# Tuning a minibinder against a universal stress protein

The target is the universal stress protein MT1672 from Jeotgalicoccus, though the sequence used here may cover only one domain of it. The binding site centres on its C-terminal β-strand, flanked by helices, loops and its N-terminus.

Target sequence: MYKSIFIATDASKNALRAVKEVIHLNCTDIHVTLVYVKDARATRDSILHDEESISHKEKVLNALQESIDFLEDNDIRYEVKLLHGEVHEVLIEKMNNGNYDVAIIGRTGKSILKDLMIGSVSKKMIKAANIPVLVVN

The starting design is an 87-residue minibinder: DLEIYKKILELLENIKAKDGSIEMYLNDKGGVVIAVDAEALSHKLVRELIQIAFQIHRAVKNGDSTVEELLERAKKLIEEYEEEASQ

Predicted structure:
Amino acid sequence: MYKSIFIATDASKNALRAVKEVIHLNCTDIHVTLVYVKDARATRDSILHDEESISHKEKVLNALQESIDFLEDNDIRYEVKLLHGEVHEVLIEKMNNGNYDVAIIGRTGKSILKDLMIGSVSKKMIKAANIPVLVVN
Amino acid sequence: DLEIYKKILELLENIKAKDGSIEMYLNDKGGVVIAVDAEALSHKLVRELIQIAFQIHRAVKNGDSTVEELLERAKKLIEEYEEEASQ
């Protein structure tokens, strides 16, 4: 039975799709951790432009609001982690060292078989994961 | 362990043949990756088999003695699915 679920989100519709698929797991006692990583380059920019950094965080939280609303509407326990650094390195480290039972990755498109339709960060996570990974199209 | 991987793959290949786009493989770290269409994931049997596959992988990794029970449960689910499909 899944208890702790890792979802890396870029606050896109693909990430929302991954969150929505949690309900299909039909498990009780699950806890979803939504992880967004602010790019290291964006972090340097925010040091120089404090107001832009605040606006970016608000924008990310607003974009995550649909995912949060879905989890709350379905009585799913969750937390949101906003991290910064090299996106794939931070995500892989958190995923592999956070004691999660499964990572869920969402994507657009109907065919996953050969595919160029997975982003480069997702490909790196899939290759490096030491926990089960569920990829939903 | 190759034997567990083979059993997991056999379960999911049965689903793939009937419900479209499901893939399963082990990554370079020996982690199980399952890729599935959202349409297939709406099917109860698909969800249950994916969950059992991940439970089997975790049980083997932890040295848990429940592996045989999980395999038997998966076999029964496949038989039930095949009976429904033939009606």
């Amino acid at each position: 039975m899944y208890k702790s679920i890792f979802i890396a989100t870029d606050a896109s519709k693909n990430a929302l799709r991954a969150v929505k698929e949690v309900i299909h797991l039909n498990c009780t006692d699950i806890h979803v951790t939504l992880v967004y990583v602010k790019d290291a380059r964006a972090t340097r920019d925010s040091i120089l432009h404090d107001e832009e950094s605040i606006s970016h965080k608000e924008k990310v939280l607003n974009a995550l609001q649909e995912s949060i609303d879905f989890l709350e509407d379905n009585d799913i326990r969750y937390e949101v982690k906003l991290l910064h650094g090299e996106v794939h390195e931070v995500l892989i480290e958190k995923m592999n060292n956070g004691n999660y039972d499964v990572a869920i990755i969402g994507r657009t498109g109907k065919s996953i078989l050969k595919d160029l339709m997975i982003g480069s960060v997702s490909k790196k996570m899939i290759k490096a994961a030491n926990i089960p990974v569920l990829v939903v199209n | 362990d190759l034997e567990i991987y083979k059993k997991i793959l056999e379960l999911l290949e049965n689903i793939k043949a009937k419900d479209g786009s499901i893939e399963m493989y082990l990554n370079d770290k020996g982690g199980v990756v399952i890729a599935v269409d959202a349409e297939a994931l709406s099917h109860k049997l698909v969800r249950e088999l994916i969950q059992i596959a991940f439970q089997i992988h975790r049980a083997v990794k932890n040295g848990d003695s429940t592996v045989e029970e999980l395999l038997e449960r998966a076999k029964k689910l496949i038989e039930e699915y095949e009976e429904e499909a033939s009606q």

The binder's second strand pairs with the target's last one, with binder V32, I34 and V36 making backbone hydrogen bonds to target V133, V135 and N137. The binder's first strand and second helix meet the surfaces alongside.

All structures here are computer-generated, and every effect on binding is predicted from them, not measured. Each candidate is built on and compared with the working design, meaning the best one so far.

## Candidate 1: V46I

The V46I variant is predicted to bind the target about as well as the working design. Isoleucine adds a carbon at this position in the binder's second helix, but neither side chain makes a lasting contact with the target. The valine stays.

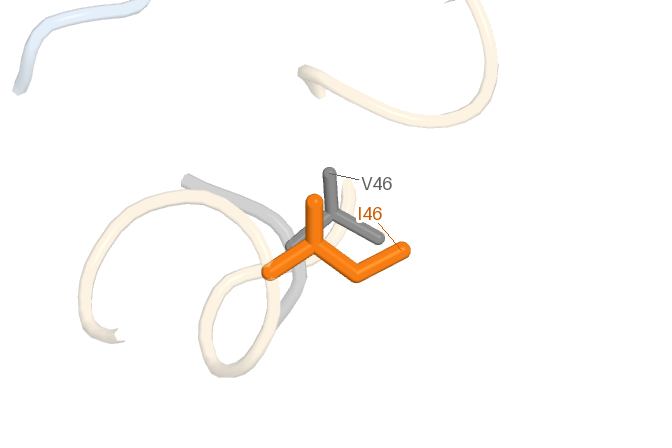
V46I, with no target residue near enough to draw; close-ups show the old side chain in gray, the new one in orange and target residues in blue. Dashes in these pictures mark polar contacts in a single prediction; the text goes by what most predictions agree on, which may be fewer bonds.

## Candidate 2: L41Y

Our model estimates that L41Y diminishes binding. The binder's loop leucine rests against target E21 and V136, whereas tyrosine lies against target H24 and L134. The larger, more rigid ring may fit this corner less well, and it is not kept.

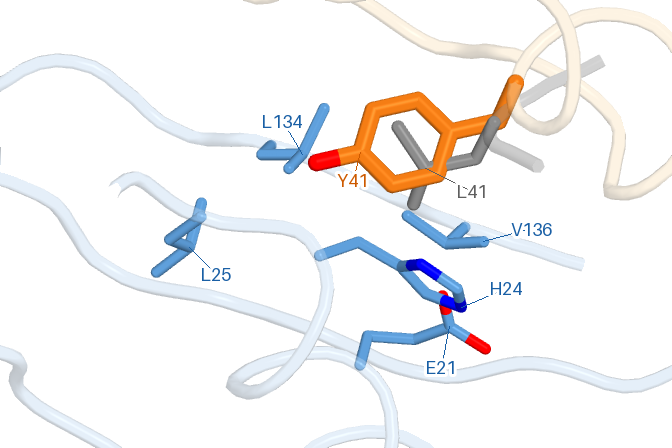
L41Y beside target E21, H24, L25, L134 and V136.

## Candidate 3: N27Q/R47K/R58S

In short, N27Q/R47K/R58S pushes predicted binding downward. In the binder's first strand, N27 hydrogen-bonds to the backbone of target I126 and A129, and the longer glutamine keeps only the bond to I126. In the second helix, K47 still touches target H24 but lacks arginine's bond to its backbone, while S58 gives up a salt bridge with target D101.

Each mutation removes a polar interaction, so any could contribute. The working design is unchanged.

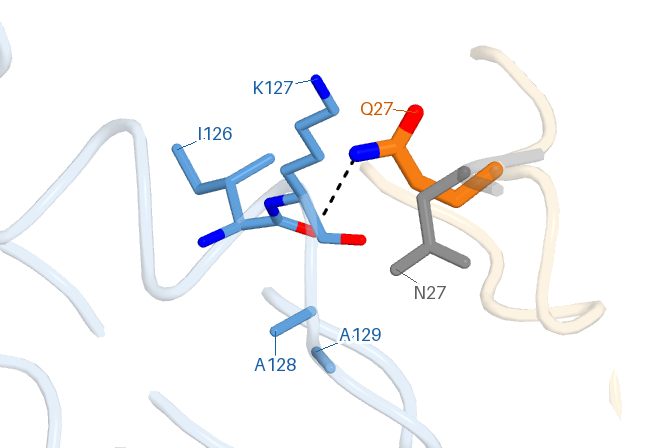
N27Q beside target I126, K127, A128 and A129.

## Candidate 4: E23M/V32W/L41Y

Set against E23M/V32W/L41Y, the working design is expected to remain the better binder, so it stays. All three positions keep their partners: M23 in the first strand meets target I112 and L113, W32 pairs with the backbone of target V133, and Y41 this time touches target E21 and V136.

Elsewhere, binder V33 loses contact with target V133, as do binder I34 and I50 with target L134. The added bulk may loosen the central packing, though no single mutation can be blamed.

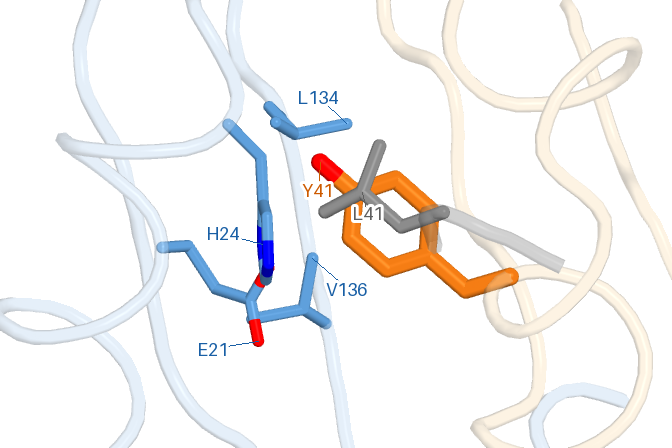
L41Y beside target E21, H24, L134 and V136.

## Candidate 5: E23R/N27D/A35L

With E23R/N27D/A35L, the modelled binder holds the target far less firmly. Binder R23 trades packing against target I112 and L113 for a salt bridge with target D115. In the second strand, L35 meets target V135 instead of I112.

Binder D27 loses the hydrogen bonds to target I126 and A129, plausibly because aspartate, unlike asparagine, cannot donate them to backbone carbonyls. The new salt bridge evidently does not make up for the rest, and the set is dropped.

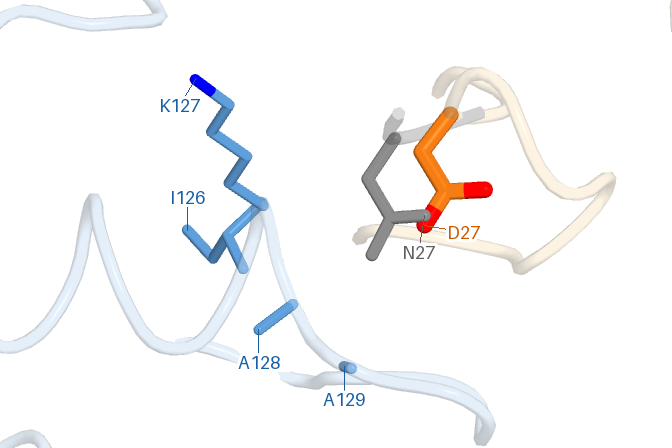
N27D beside target I126, K127, A128 and A129.

## Candidate 6: V33M/I50V/F54Y

The binder receives V33M/I50V/F54Y, and the predicted outcome is an improvement. In the second strand, M33 keeps valine's contacts with target I126 and V133 and also reaches target V121, M125 and V135. A long, flexible, nonpolar side chain seems well suited to this hydrophobic patch.

In the second helix, the smaller V50 keeps target L134 and adds target Y2 and L25. Binder Y54 stays on target Y2 but exchanges target V102, P132 and L134 for M1 and D101. Binder H43 also gains a hydrogen bond to target H24. The credit cannot be divided among the mutations, and all three enter the working design.

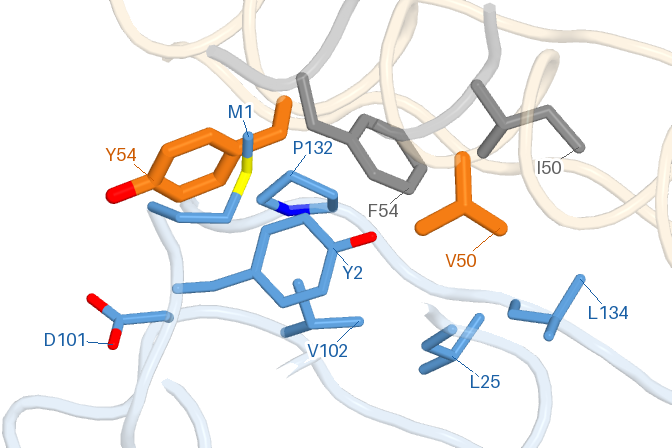
F54Y and I50V among target M1, Y2, L25, D101, V102, P132 and L134.

## Candidate 7: R47Q

The R47Q variant is expected to bind far less tightly than the new working design. Binder R47 now lies along target L25 and N26, while the shorter glutamine touches target H24 instead. Its helix neighbours suffer too: H43 loses target H24, and V46, which now packs against target L134, loses that contact. Arginine's reach may help seat this end of the helix, and it stays.

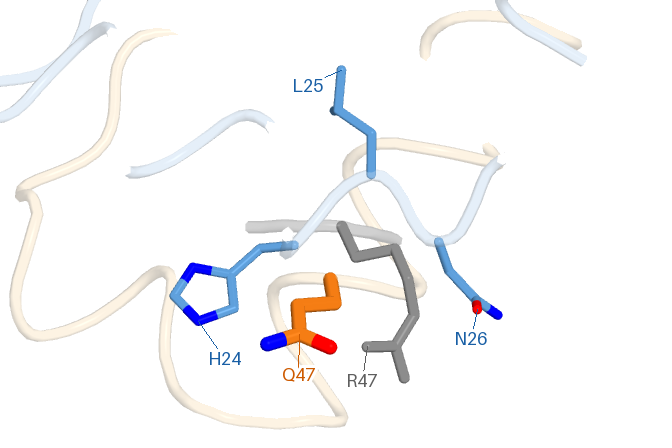
R47Q beside target H24, L25 and N26.

## Candidate 8: H43S/V50L/Y54M

Our model estimates that H43S/V50L/Y54M weakens binding. All three sit in the binder's second helix. Serine touches target H24 without histidine's hydrogen bond, leucine gains a backbone hydrogen bond with target Y2 but loses target L25, and methionine meets target Y2 and P132 while leaving M1 and D101. The lost hydrogen bond or the altered packing could be responsible. None of these mutations is kept.

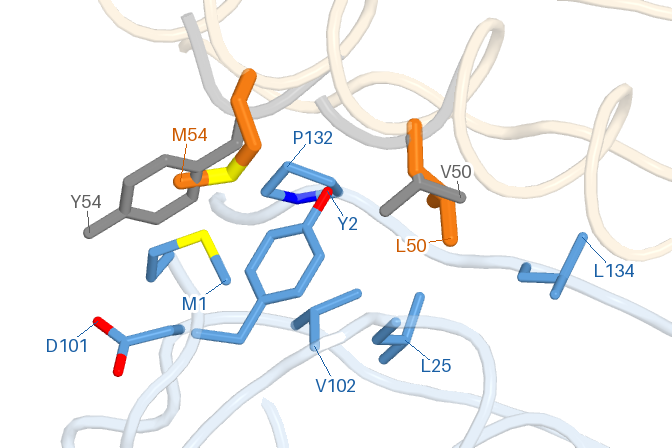
Y54M and V50L among target M1, Y2, L25, D101, V102, P132 and L134.

## Candidate 9: Y54W

Put simply, Y54W pushes predicted binding sharply downward. Tryptophan keeps target Y2 and D101 and swaps target M1 for P132, while across the interface binder Y25 loses target I126. The larger ring may disturb how the binder sits, but these modest changes do not explain so large a drop. Tyrosine stays.

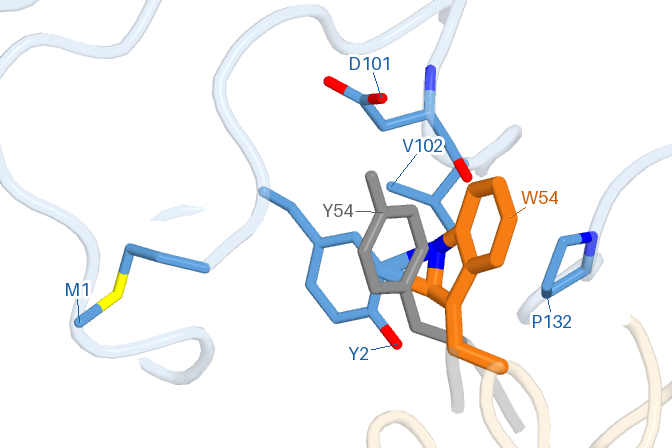
Y54W beside target M1, Y2, D101, V102 and P132.

## Candidate 10: D37S/A53V/K61R

If D37S/A53V/K61R is made, the working design is predicted to be much the better binder. Loop residue S37 only grazes target N137, as aspartate does. In the second helix, V53 and K61 lose their footing in small ways: the new valine drops a faint contact with target P132, and replacing the lysine drops one with target N130.

The whole binder also shifts, breaking hydrogen bonds from binder N27 to target K127 and from binder H43 to target H24. That movement may matter more than the local changes. The set is discarded.

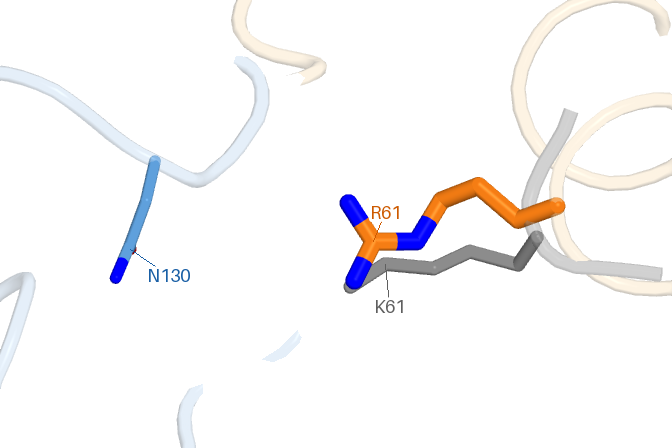
K61R near target N130, with the old binder laid onto the new pose.

## Candidate 11: D37N/E39D/A53G

With D37N/E39D/A53G, the binder is computed to hold the target less firmly. Binder positions 37 and 53 still just brush target N137 and P132, respectively. The clearest change is in the loop, where binder E39 forms a salt bridge with target R17 and D39 does not. Aspartate has the same charge but probably too little reach, and glycine may also destabilize the helix. The working design stands.

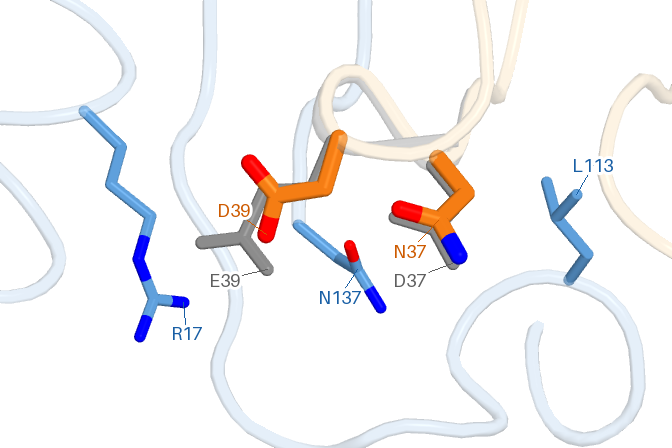
D37N and E39D with target R17, L113 and N137.

## Candidate 12: A53I

The mutation is A53I, and the predicted outcome is a steep decline in binding. The binder's alanine sits just within reach of target P132, while the isoleucine variant cannot be placed reliably on the target. Together with the result for the set containing A53V, this suggests there is little room for a branched side chain. Alanine stays.

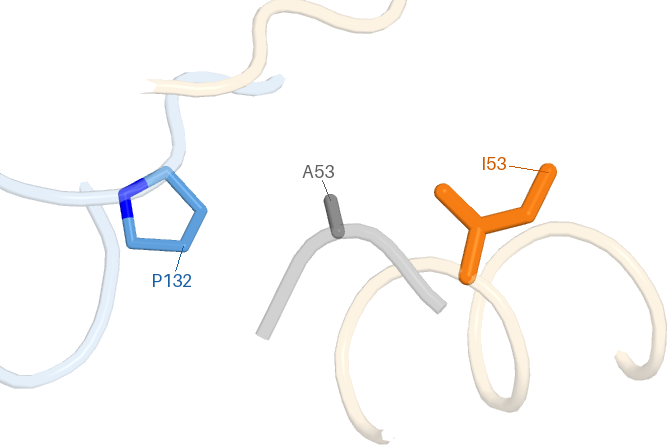
A53I beside target P132.

## Candidate 13: V32I/D37F/R47Y

The V32I/D37F/R47Y variant is predicted to bind far less tightly than the working design. Binder I32 keeps its backbone pairing with target V133, F37 rests on target R107 and makes a backbone hydrogen bond with target N137, and Y47 covers target H24, L25 and N26.

These richer contacts do not explain the result. Losing R47 is a suspect, given R47Q, but is not isolated here. The set is rejected.

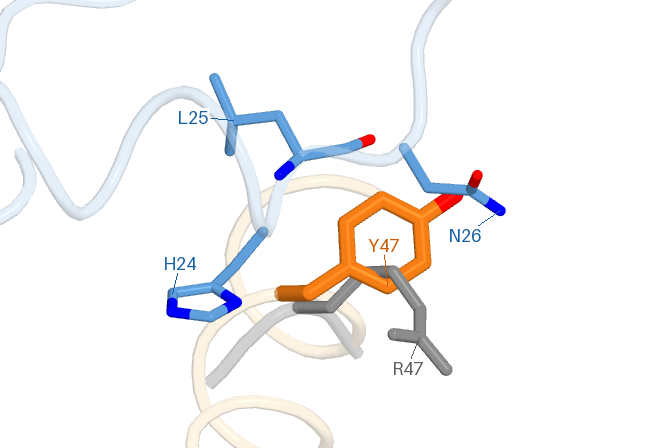
R47Y beside target H24, L25 and N26.

## Candidate 14: V46D

Our model estimates that V46D greatly diminishes binding. Binder V46 packs against target L134 in the working design, and with aspartate no dependable arrangement of the complex emerges. Burying a charge against leucine is likely to be costly, which fits the earlier tolerance of nonpolar isoleucine. Valine is retained.

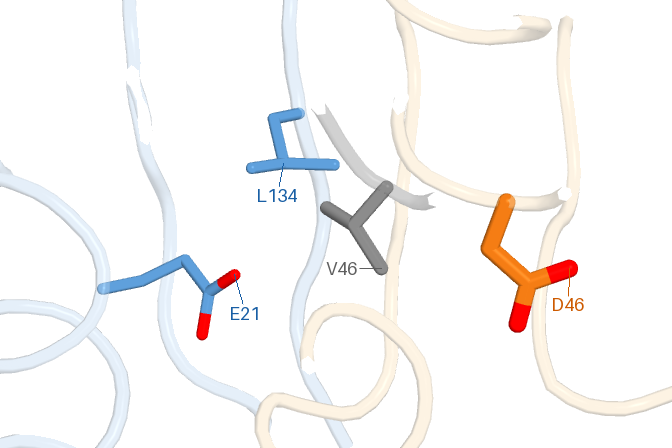
V46D near target E21 and L134, with the variant laid onto the earlier design's pose.

## Candidate 15: K29V

Basically, K29V sends predicted binding a long way down. The binder's loop lysine hydrogen-bonds to the backbone of target K127 and lies against target N130. Valine, short and without a side-chain donor, only skims target A129. The binder shifts, losing its N27 bond to target K127 and its H43 bond to target H24. Lysine appears to anchor this loop, and it stays.

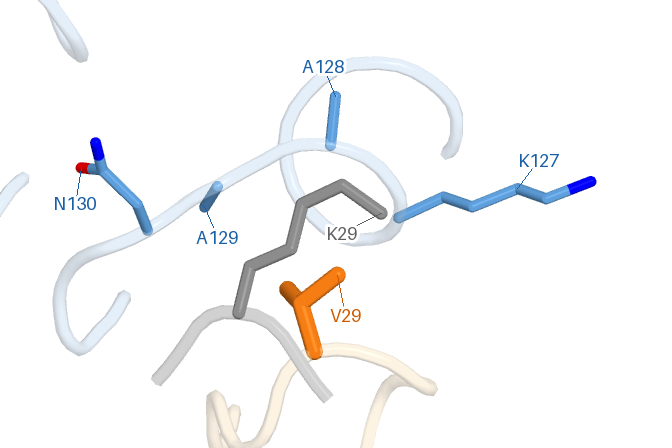
K29V beside target K127, A128, A129 and N130.

## Candidate 16: G30S/A35R/E39D

Compared with G30S/A35R/E39D, the working design is expected to bind far better, so it is kept. In the binder's second strand, G30 lightly touches target N130, I131 and P132, and A35 grazes target V135. The variant has no trustworthy placement from which to read contacts. Larger side chains may crowd the strand pairing, and E39D may again cost the salt bridge with target R17.

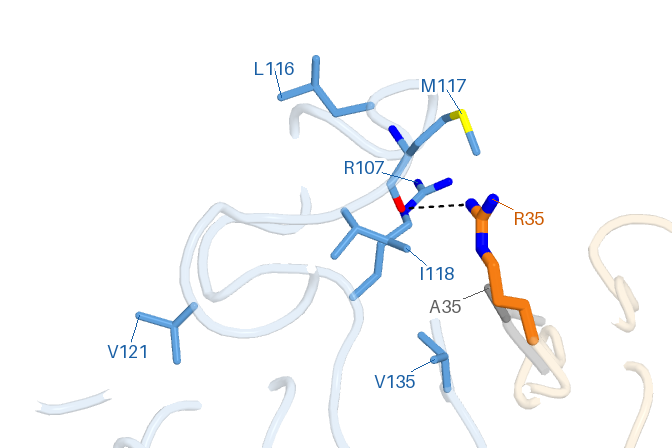
A35R among target R107, L116, M117, I118, V121 and V135.

## Candidate 17: A40R

With A40R, the binder is predicted to hold the target more firmly. Neither alanine nor arginine at this loop position keeps a contact with the target, so the effect is probably indirect. New hydrogen bonds appear elsewhere: binder H43 reaches target E21, and binder A38 and Q51 make backbone bonds with target N137 and Y2, respectively. Arginine may favor a loop shape that seats the helix better. A40R joins the working design.

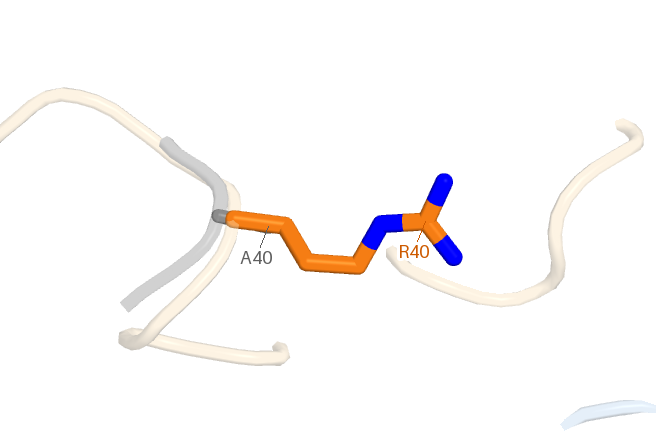
A40R, with no target residue close enough to be drawn.

## The resulting design

The best design overall carries V33M/A40R/I50V/F54Y and is predicted to bind far better than the start, with a confidently modelled interface.

Final sequence: DLEIYKKILELLENIKAKDGSIEMYLNDKGGVMIAVDAERLSHKLVRELVQIAYQIHRAVKNGDSTVEELLERAKKLIEEYEEEASQ

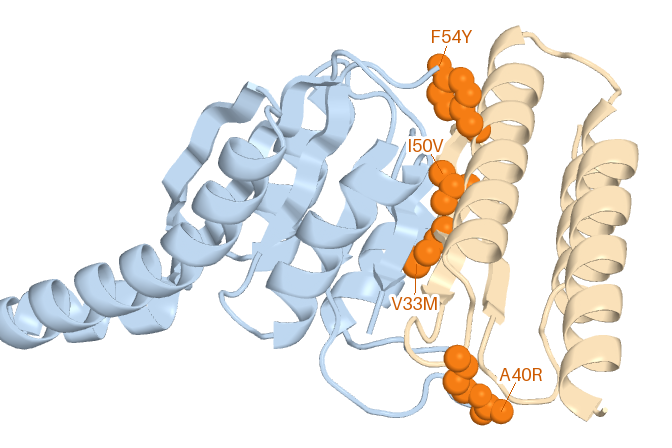
The final complex, with the target pale blue, the binder pale orange and the side chains that differ from the start as orange spheres.

## What this target wants

The predictions favor a binder that pairs its backbone at positions 32, 34 and 36 with the target's last strand and covers the hydrophobic surfaces on both faces. On one face, binder M33 reaches target M125, I126, V133 and V135. On the other, nonpolar binder V46 and V50 cover target L134, and binder Y54 lies against target M1 and Y2. The predicted gain from M33, V50 and Y54 belongs to them as a group.

Around that core, the predictions favor polar binder side chains with suitable reach: N27 and K29 donating hydrogen bonds to the target backbone from I126 to A129, E39 pairing with target R17, and H43 and R47 engaging the region around target H24. Single mutations support K29 and R47, as well as arginine at position 40 despite its lack of direct contact.

They argue against a negative charge at binder position 46, tyrosine at 41, tryptophan at 54 and branched side chains at 53. Less certainly, they favor keeping positions 30 and 35 small. A residue that hardly meets the target does not necessarily have room to grow.